Client: The target is a bacterial HTH arsR-type domain-containing protein.

Target sequence: MKKTASAFKAIGEPNRLKIVELLSSGEKCVCEIEAALDLPQNLVSHHLRVLREADLITVCCEAQWKHYSLNKKSINSLAKNLQNLTHKKCSNISPRKSCTL

Starting minibinder: GLLAEFRRPSEEAKRRAVELVEENRVEGLARTREGDYYLNIYRDLETGLYYYVFLRRVGNDVRAILAMAAPRYYRAREAFRALREVARELRQ

Consultant: The structures and effects on binding here are a model's predictions, not measurements.

Client: Is binding diminished in the binder variant with p.Arg31Leu and p.Asn60Ile?

Consultant: Yes, greatly, by prediction. Binder Arg31, on the first strand, forms a salt bridge with target Asp38, while the loop residue Asn60 hydrogen-bonds to the backbone of target Glu21. Neither hydrocarbon replacement can do that, and the variant has no reliable pose.

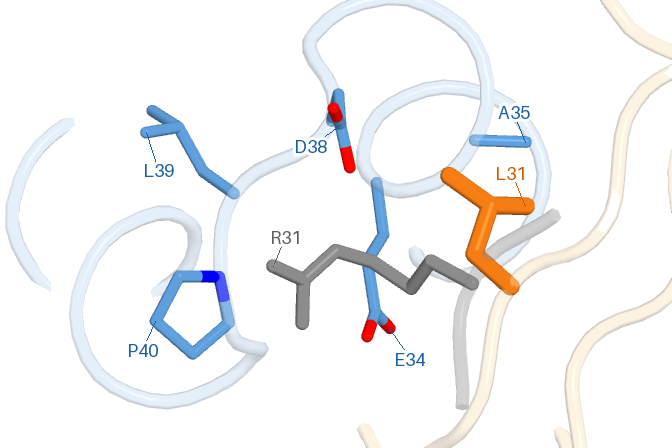
The swap p.Arg31Leu near target Glu34, Asp38 and Pro40, with the old side chain gray, the new orange and target residues blue. Only one of the repeated predictions is pictured each time, with dashes for its possible hydrogen bonds; only those that persist from model to model count as bonds in the text.

Client: How does p.Asn24Gln with p.Asn60Ile fare against the parent sequence?

Consultant: It is predicted to fare far worse. Binder Asn24, in a loop, hydrogen-bonds to target Gln41. Glutamine keeps the amide but may overreach, while isoleucine removes the amide at 60. The complex is too uncertain to show which matters.

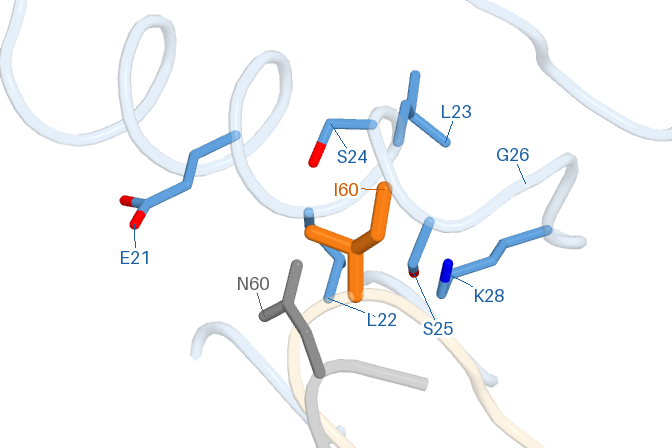
The swap p.Asn60Ile near target Glu21, Ser24 and Ser25.

Client: Do p.Val21Leu and p.Glu22Gly make this a better binder?

Consultant: No, a much worse one in the model. On the binder's second helix, Val21 touches target Val30, Cys31 and Gln41, and Glu22 hydrogen-bonds to target Tyr68. No dependable pose emerges; glycine gives up that bond and may loosen the helix.

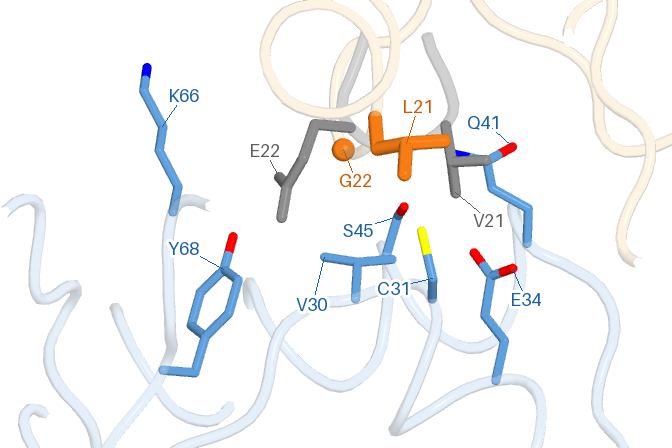
The swaps p.Val21Leu and p.Glu22Gly near target Val30, Cys31 and Tyr68.

Client: Do p.Glu11Tyr and p.Asn24Gln do anything to binding at all?

Consultant: Yes, they are expected to weaken it sharply. Binder Glu11, on the second helix, only grazes target Gln64 and Trp65. The variant cannot be placed with confidence. A disturbed bond from binder residue 24 to target Gln41 is plausible, but the new ring could also contribute.

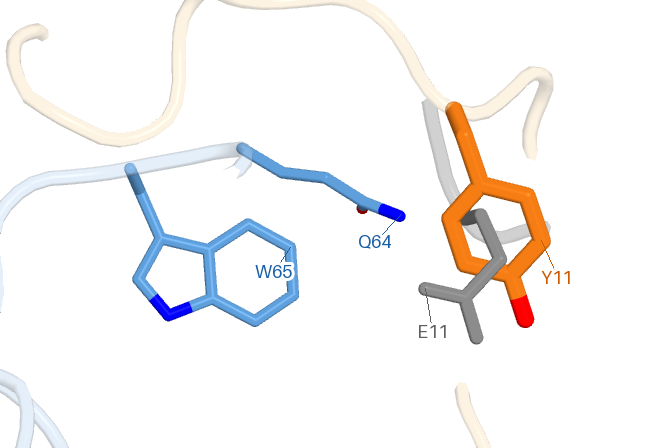
The swap p.Glu11Tyr near target Gln64 and Trp65.

Client: Would p.Leu55Thr with p.Asn60Gln be a gain or a loss?

Consultant: A large predicted loss, with no trustworthy pose. Binder Leu55, on the third strand, rests against target Glu32 and Ala35, and the shorter, polar threonine probably covers them less well. Glutamine also lengthens the side chain that reaches target Glu21.

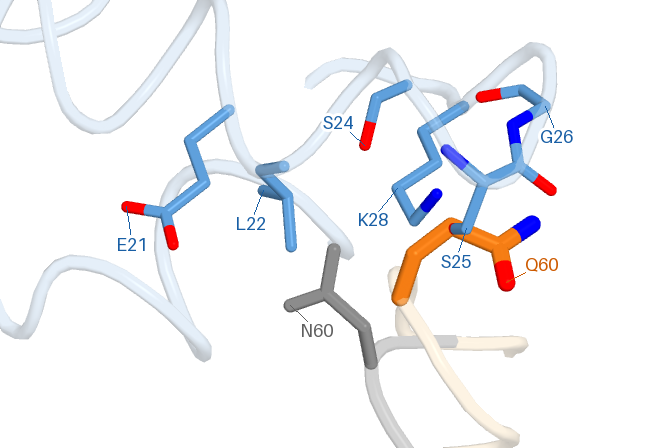
The swap p.Asn60Gln near target Glu21 and Ser25.

Client: What happens if we go with p.Val18Glu and p.Asn60Leu?

Consultant: Computed binding gets much weaker, and the docking is unresolved. Binder Val18, on the second helix, lies against target Cys29 and Trp65, a nonpolar patch where a charge is probably costly. Leucine at 60 also lacks asparagine's hydrogen-bonding group.

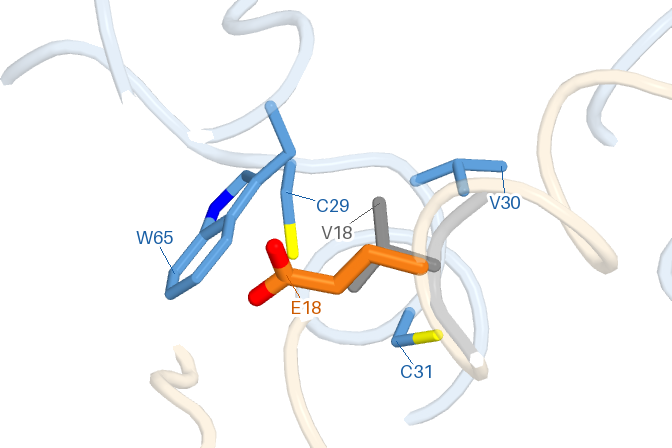
The swap p.Val18Glu near target Cys29 and Trp65.

Client: Is binding diminished with p.Val18Ala and p.Asn60Ser?

Consultant: Yes, the model has it heavily diminished. Both binder side chains shrink, so alanine may leave a gap beside target Cys29 and Trp65, and serine may fall short of target Glu21. Without a credible pose, that remains inference.

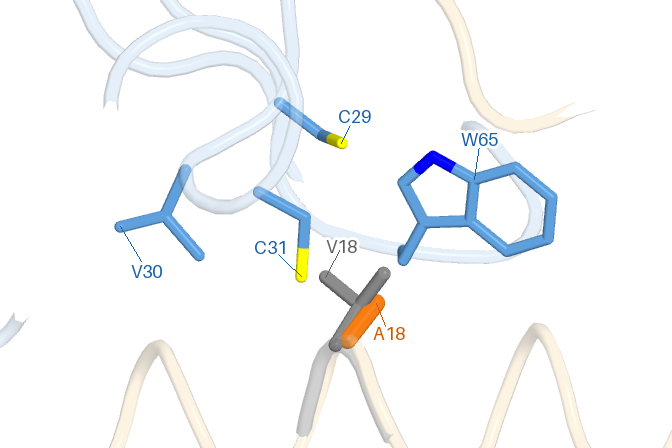
The swap p.Val18Ala near target Cys29, Cys31 and Trp65.

Client: How does p.Val26Tyr with p.Ala64Arg compare with the parent sequence?

Consultant: It fares far worse in the prediction. Binder Val26, on the first strand, and Ala64, on the fourth, hydrogen-bond through their backbones to target Gln41 and Glu32, respectively. Arginine might seem a natural partner for that glutamate, but no convincing complex emerges, and either swap could be responsible.

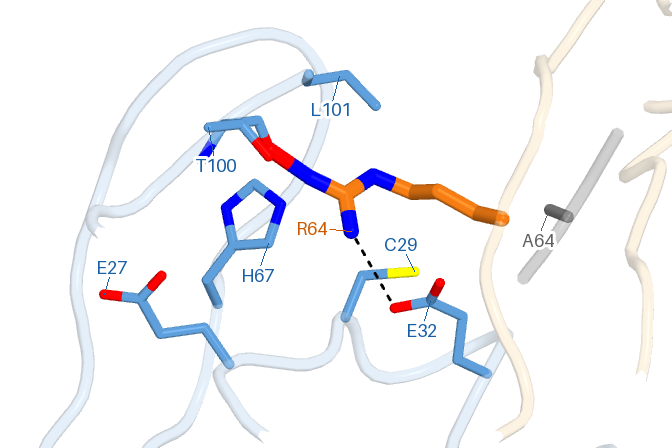
The swap p.Ala64Arg near target Glu27, Cys29 and Glu32.

Client: Do p.Val18Ile and p.Ala64Phe make a better binder?

Consultant: Yes, a far better one by prediction. Binder Ile18 keeps target Cys29 and Trp65 and adds Cys31. Binder Phe64 also reaches Cys31, while retaining the backbone bond to target Glu32. Some contacts elsewhere lapse, including binder Tyr42 against Cys31. Fuller nonpolar packing around that cysteine probably helps, though neither swap can take sole credit. This becomes the parent sequence.

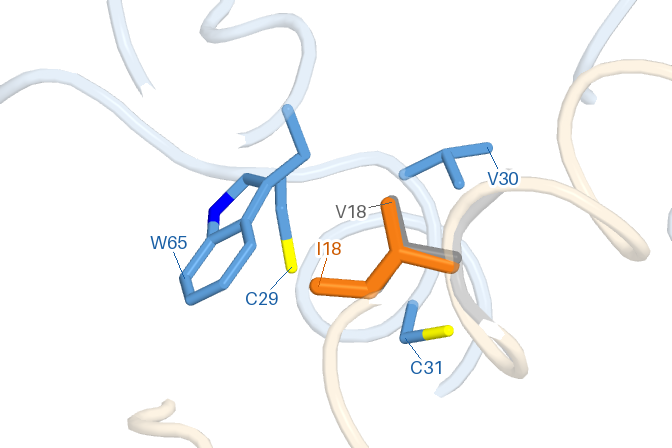
The swap p.Val18Ile near target Cys29, Cys31 and Trp65.

Client: Do p.Val21Tyr and p.Glu22Pro change binding at all?

Consultant: Yes, they weaken predicted binding severely, leaving the pose uncertain. Tyrosine may crowd the spot where binder Val21 meets target Val30 and Cys31. Proline cannot bond to target Tyr68 as glutamate does, and it tends to break helices.

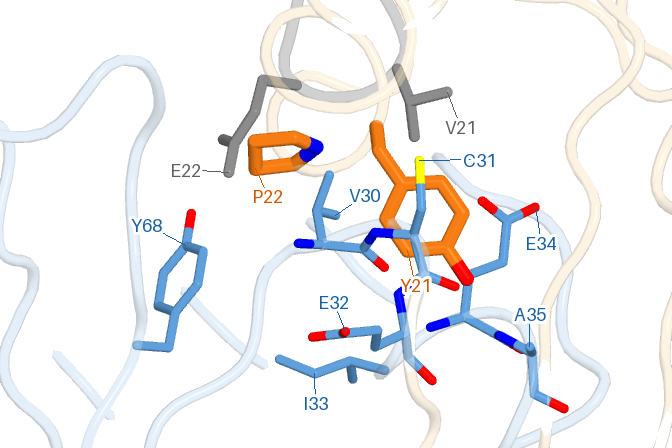
The swaps p.Val21Tyr and p.Glu22Pro near target Val30, Cys31 and Tyr68.

Client: Would p.Val21Leu with p.Glu22Tyr be a gain or a loss?

Consultant: A large loss, as modelled. Binder Leu21 keeps target Val30 and Cys31 and adds Gln41. Binder Tyr22 lies against target Val59, Lys66 and Tyr68, but loses Val30 and the hydrogen bond to Tyr68. Binder Ile18 also parts from Cys31. The new packing apparently cannot make up for these losses.

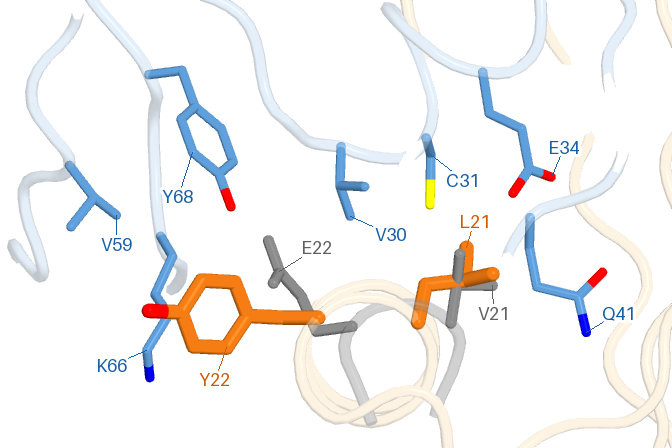
The swaps p.Val21Leu and p.Glu22Tyr near target Val30, Val59, Lys66 and Tyr68.

Client: What happens with p.Glu22Val and p.Phe64Leu?

Consultant: Binding is expected to get much weaker, and no pose is reliable. Valine removes the binder carboxylate that bonds to target Tyr68 beside the positive Lys66. Leucine stays nonpolar but may cover target Cys31 and Glu32 less fully than the ring.

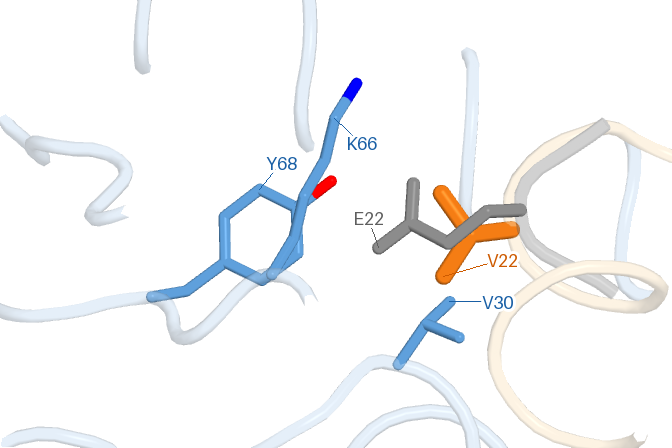
The swap p.Glu22Val near target Val30, Lys66 and Tyr68.

Client: Is binding diminished in the variant with p.Gly1Ser and p.Ile18Thr?

Consultant: Yes, markedly, in the prediction. The binder's first residue makes no stable target contact either way, so position 18 is the likelier cause. Threonine still touches target Cys29 and Trp65 but loses Cys31, and binder Phe64 picks up Cys29. The patch seems to prefer a larger, wholly nonpolar side chain at 18.

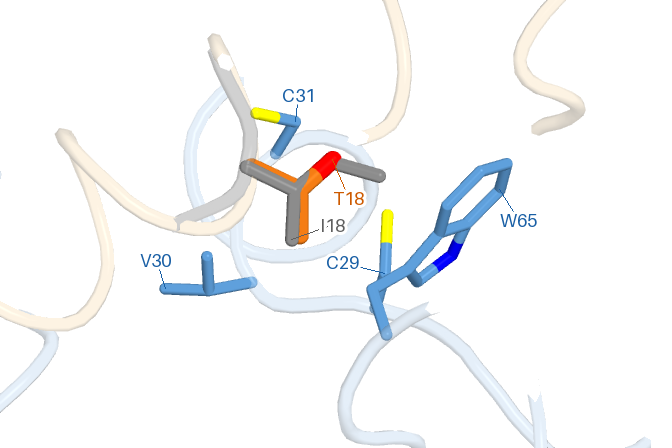
The swap p.Ile18Thr near target Cys29, Cys31 and Trp65.

Client: How does p.Leu55Tyr with p.Asp61Glu fare against the parent sequence?

Consultant: Far worse, by the model, with no settled placement. Tyrosine may be too bulky where binder Leu55 meets target Glu32 and Ala35. Binder Asp61, on the fourth strand, hydrogen-bonds to target Ser25 and pairs with Lys28; glutamate keeps the charge but could misplace it.

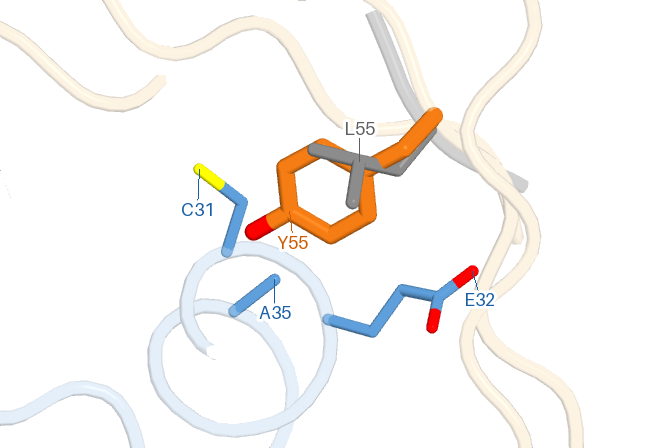
The swap p.Leu55Tyr near target Glu32 and Ala35.

Client: Do p.Val21Pro and p.Arg31Glu make a better binder?

Consultant: No, the prediction is for a much worse one, without a dependable pose. Proline may distort the binder helix against target Val30 and Cys31. Glutamate at binder position 31 replaces the salt bridge partner of target Asp38 with a like charge.

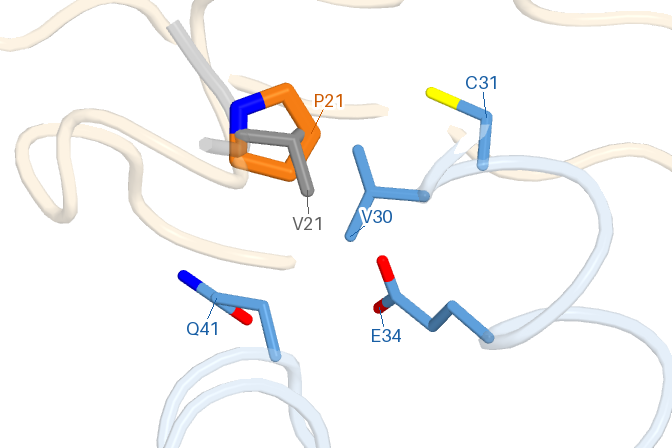
The swap p.Val21Pro near target Val30 and Cys31.

Client: Do p.Tyr38Met and p.Asn60Ile do anything to binding?

Consultant: Yes, they plainly strengthen predicted binding. Met38, on the binder's second strand, touches target Ala35 just as tyrosine does. In this parent, binder Asn60 only brushes target Leu22, so it has little to lose, and Ile60 skims Glu21, Leu22, Ser24 and Ser25. Binder Val62 gains contact with Leu22, and binder Val21 takes over the backbone bond to target Gln41 from Val26, while binder Asp61 loses its bond to Ser25.

These shifts do not clearly explain the gain, but Ile60 is evidently acceptable here, despite appearing in earlier losses. Both swaps join the parent sequence.

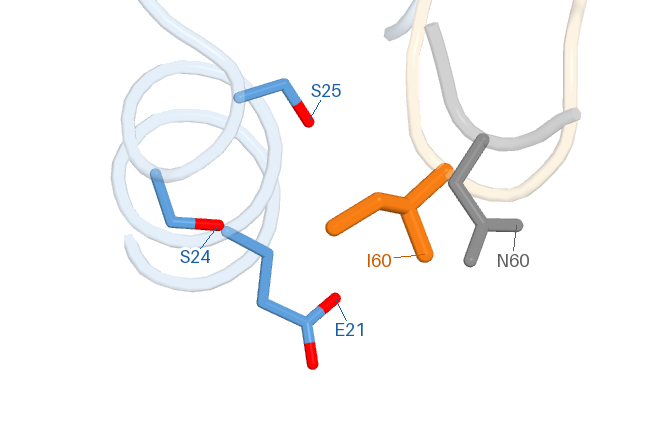
The swap p.Asn60Ile near target Glu21, Ser24 and Ser25.

Client: Would p.Lys14Met with p.Glu22Val be a gain or a loss?

Consultant: A large computed loss. Binder Lys14, on the second helix, lies against target Trp65, as methionine could in principle, though without the charge. Valine again removes the bond to target Tyr68, a plausible cause, but the pose is too doubtful to confirm it.

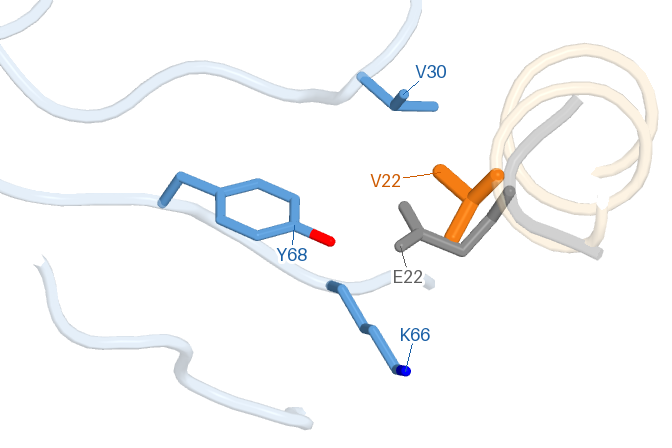
The swap p.Glu22Val near target Val30, Lys66 and Tyr68.

Client: Which design comes out best overall?

Consultant: The one carrying p.Val18Ile, p.Tyr38Met, p.Asn60Ile and p.Ala64Phe. It is predicted to bind far better than the start, with a confidently modelled interface.

Final sequence: GLLAEFRRPSEEAKRRAIELVEENRVEGLARTREGDYMLNIYRDLETGLYYYVFLRRVGIDVRFILAMAAPRYYRAREAFRALREVARELRQ

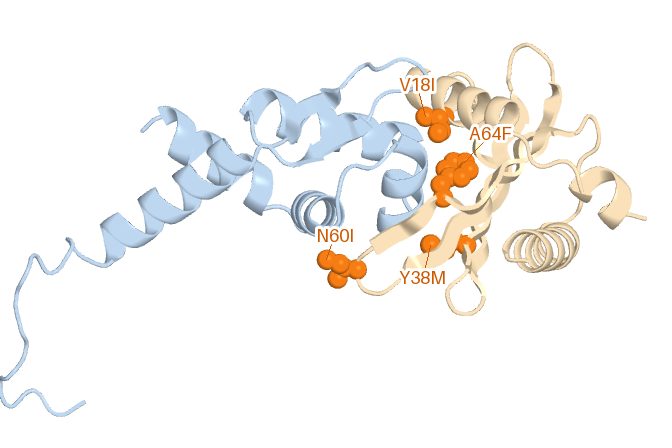
The final complex, with the target pale blue, the binder pale orange and side chains that differ from the start as orange spheres.

Client: What does this target want from a binder?

Consultant: The predictions favor substantial nonpolar side chains around target Cys29, Val30, Cys31 and Trp65, supplied by binder Ile18, Val21 and Phe64, with Lys14 and Arg15 also lying against Trp65. Binder Leu55 and Met38 cover target Ala35, and binder Val62 and Phe64 make backbone bonds to target Lys28 and Glu32.

Around that core, they favor matched polar groups: binder Glu22 for target Tyr68, Tyr42 for target Glu34, Arg31 and Arg33 for target Asp38, and Asp61 for target Lys28. Binder position 60 need not be polar in the final setting.

Since every swap comes paired, the cautions are inferences. The predictions argue against small or polar residues at binder position 18, proline in the contacting helix, aromatic bulk at 21 or 55, and giving up Glu22 or the positive charge at 31.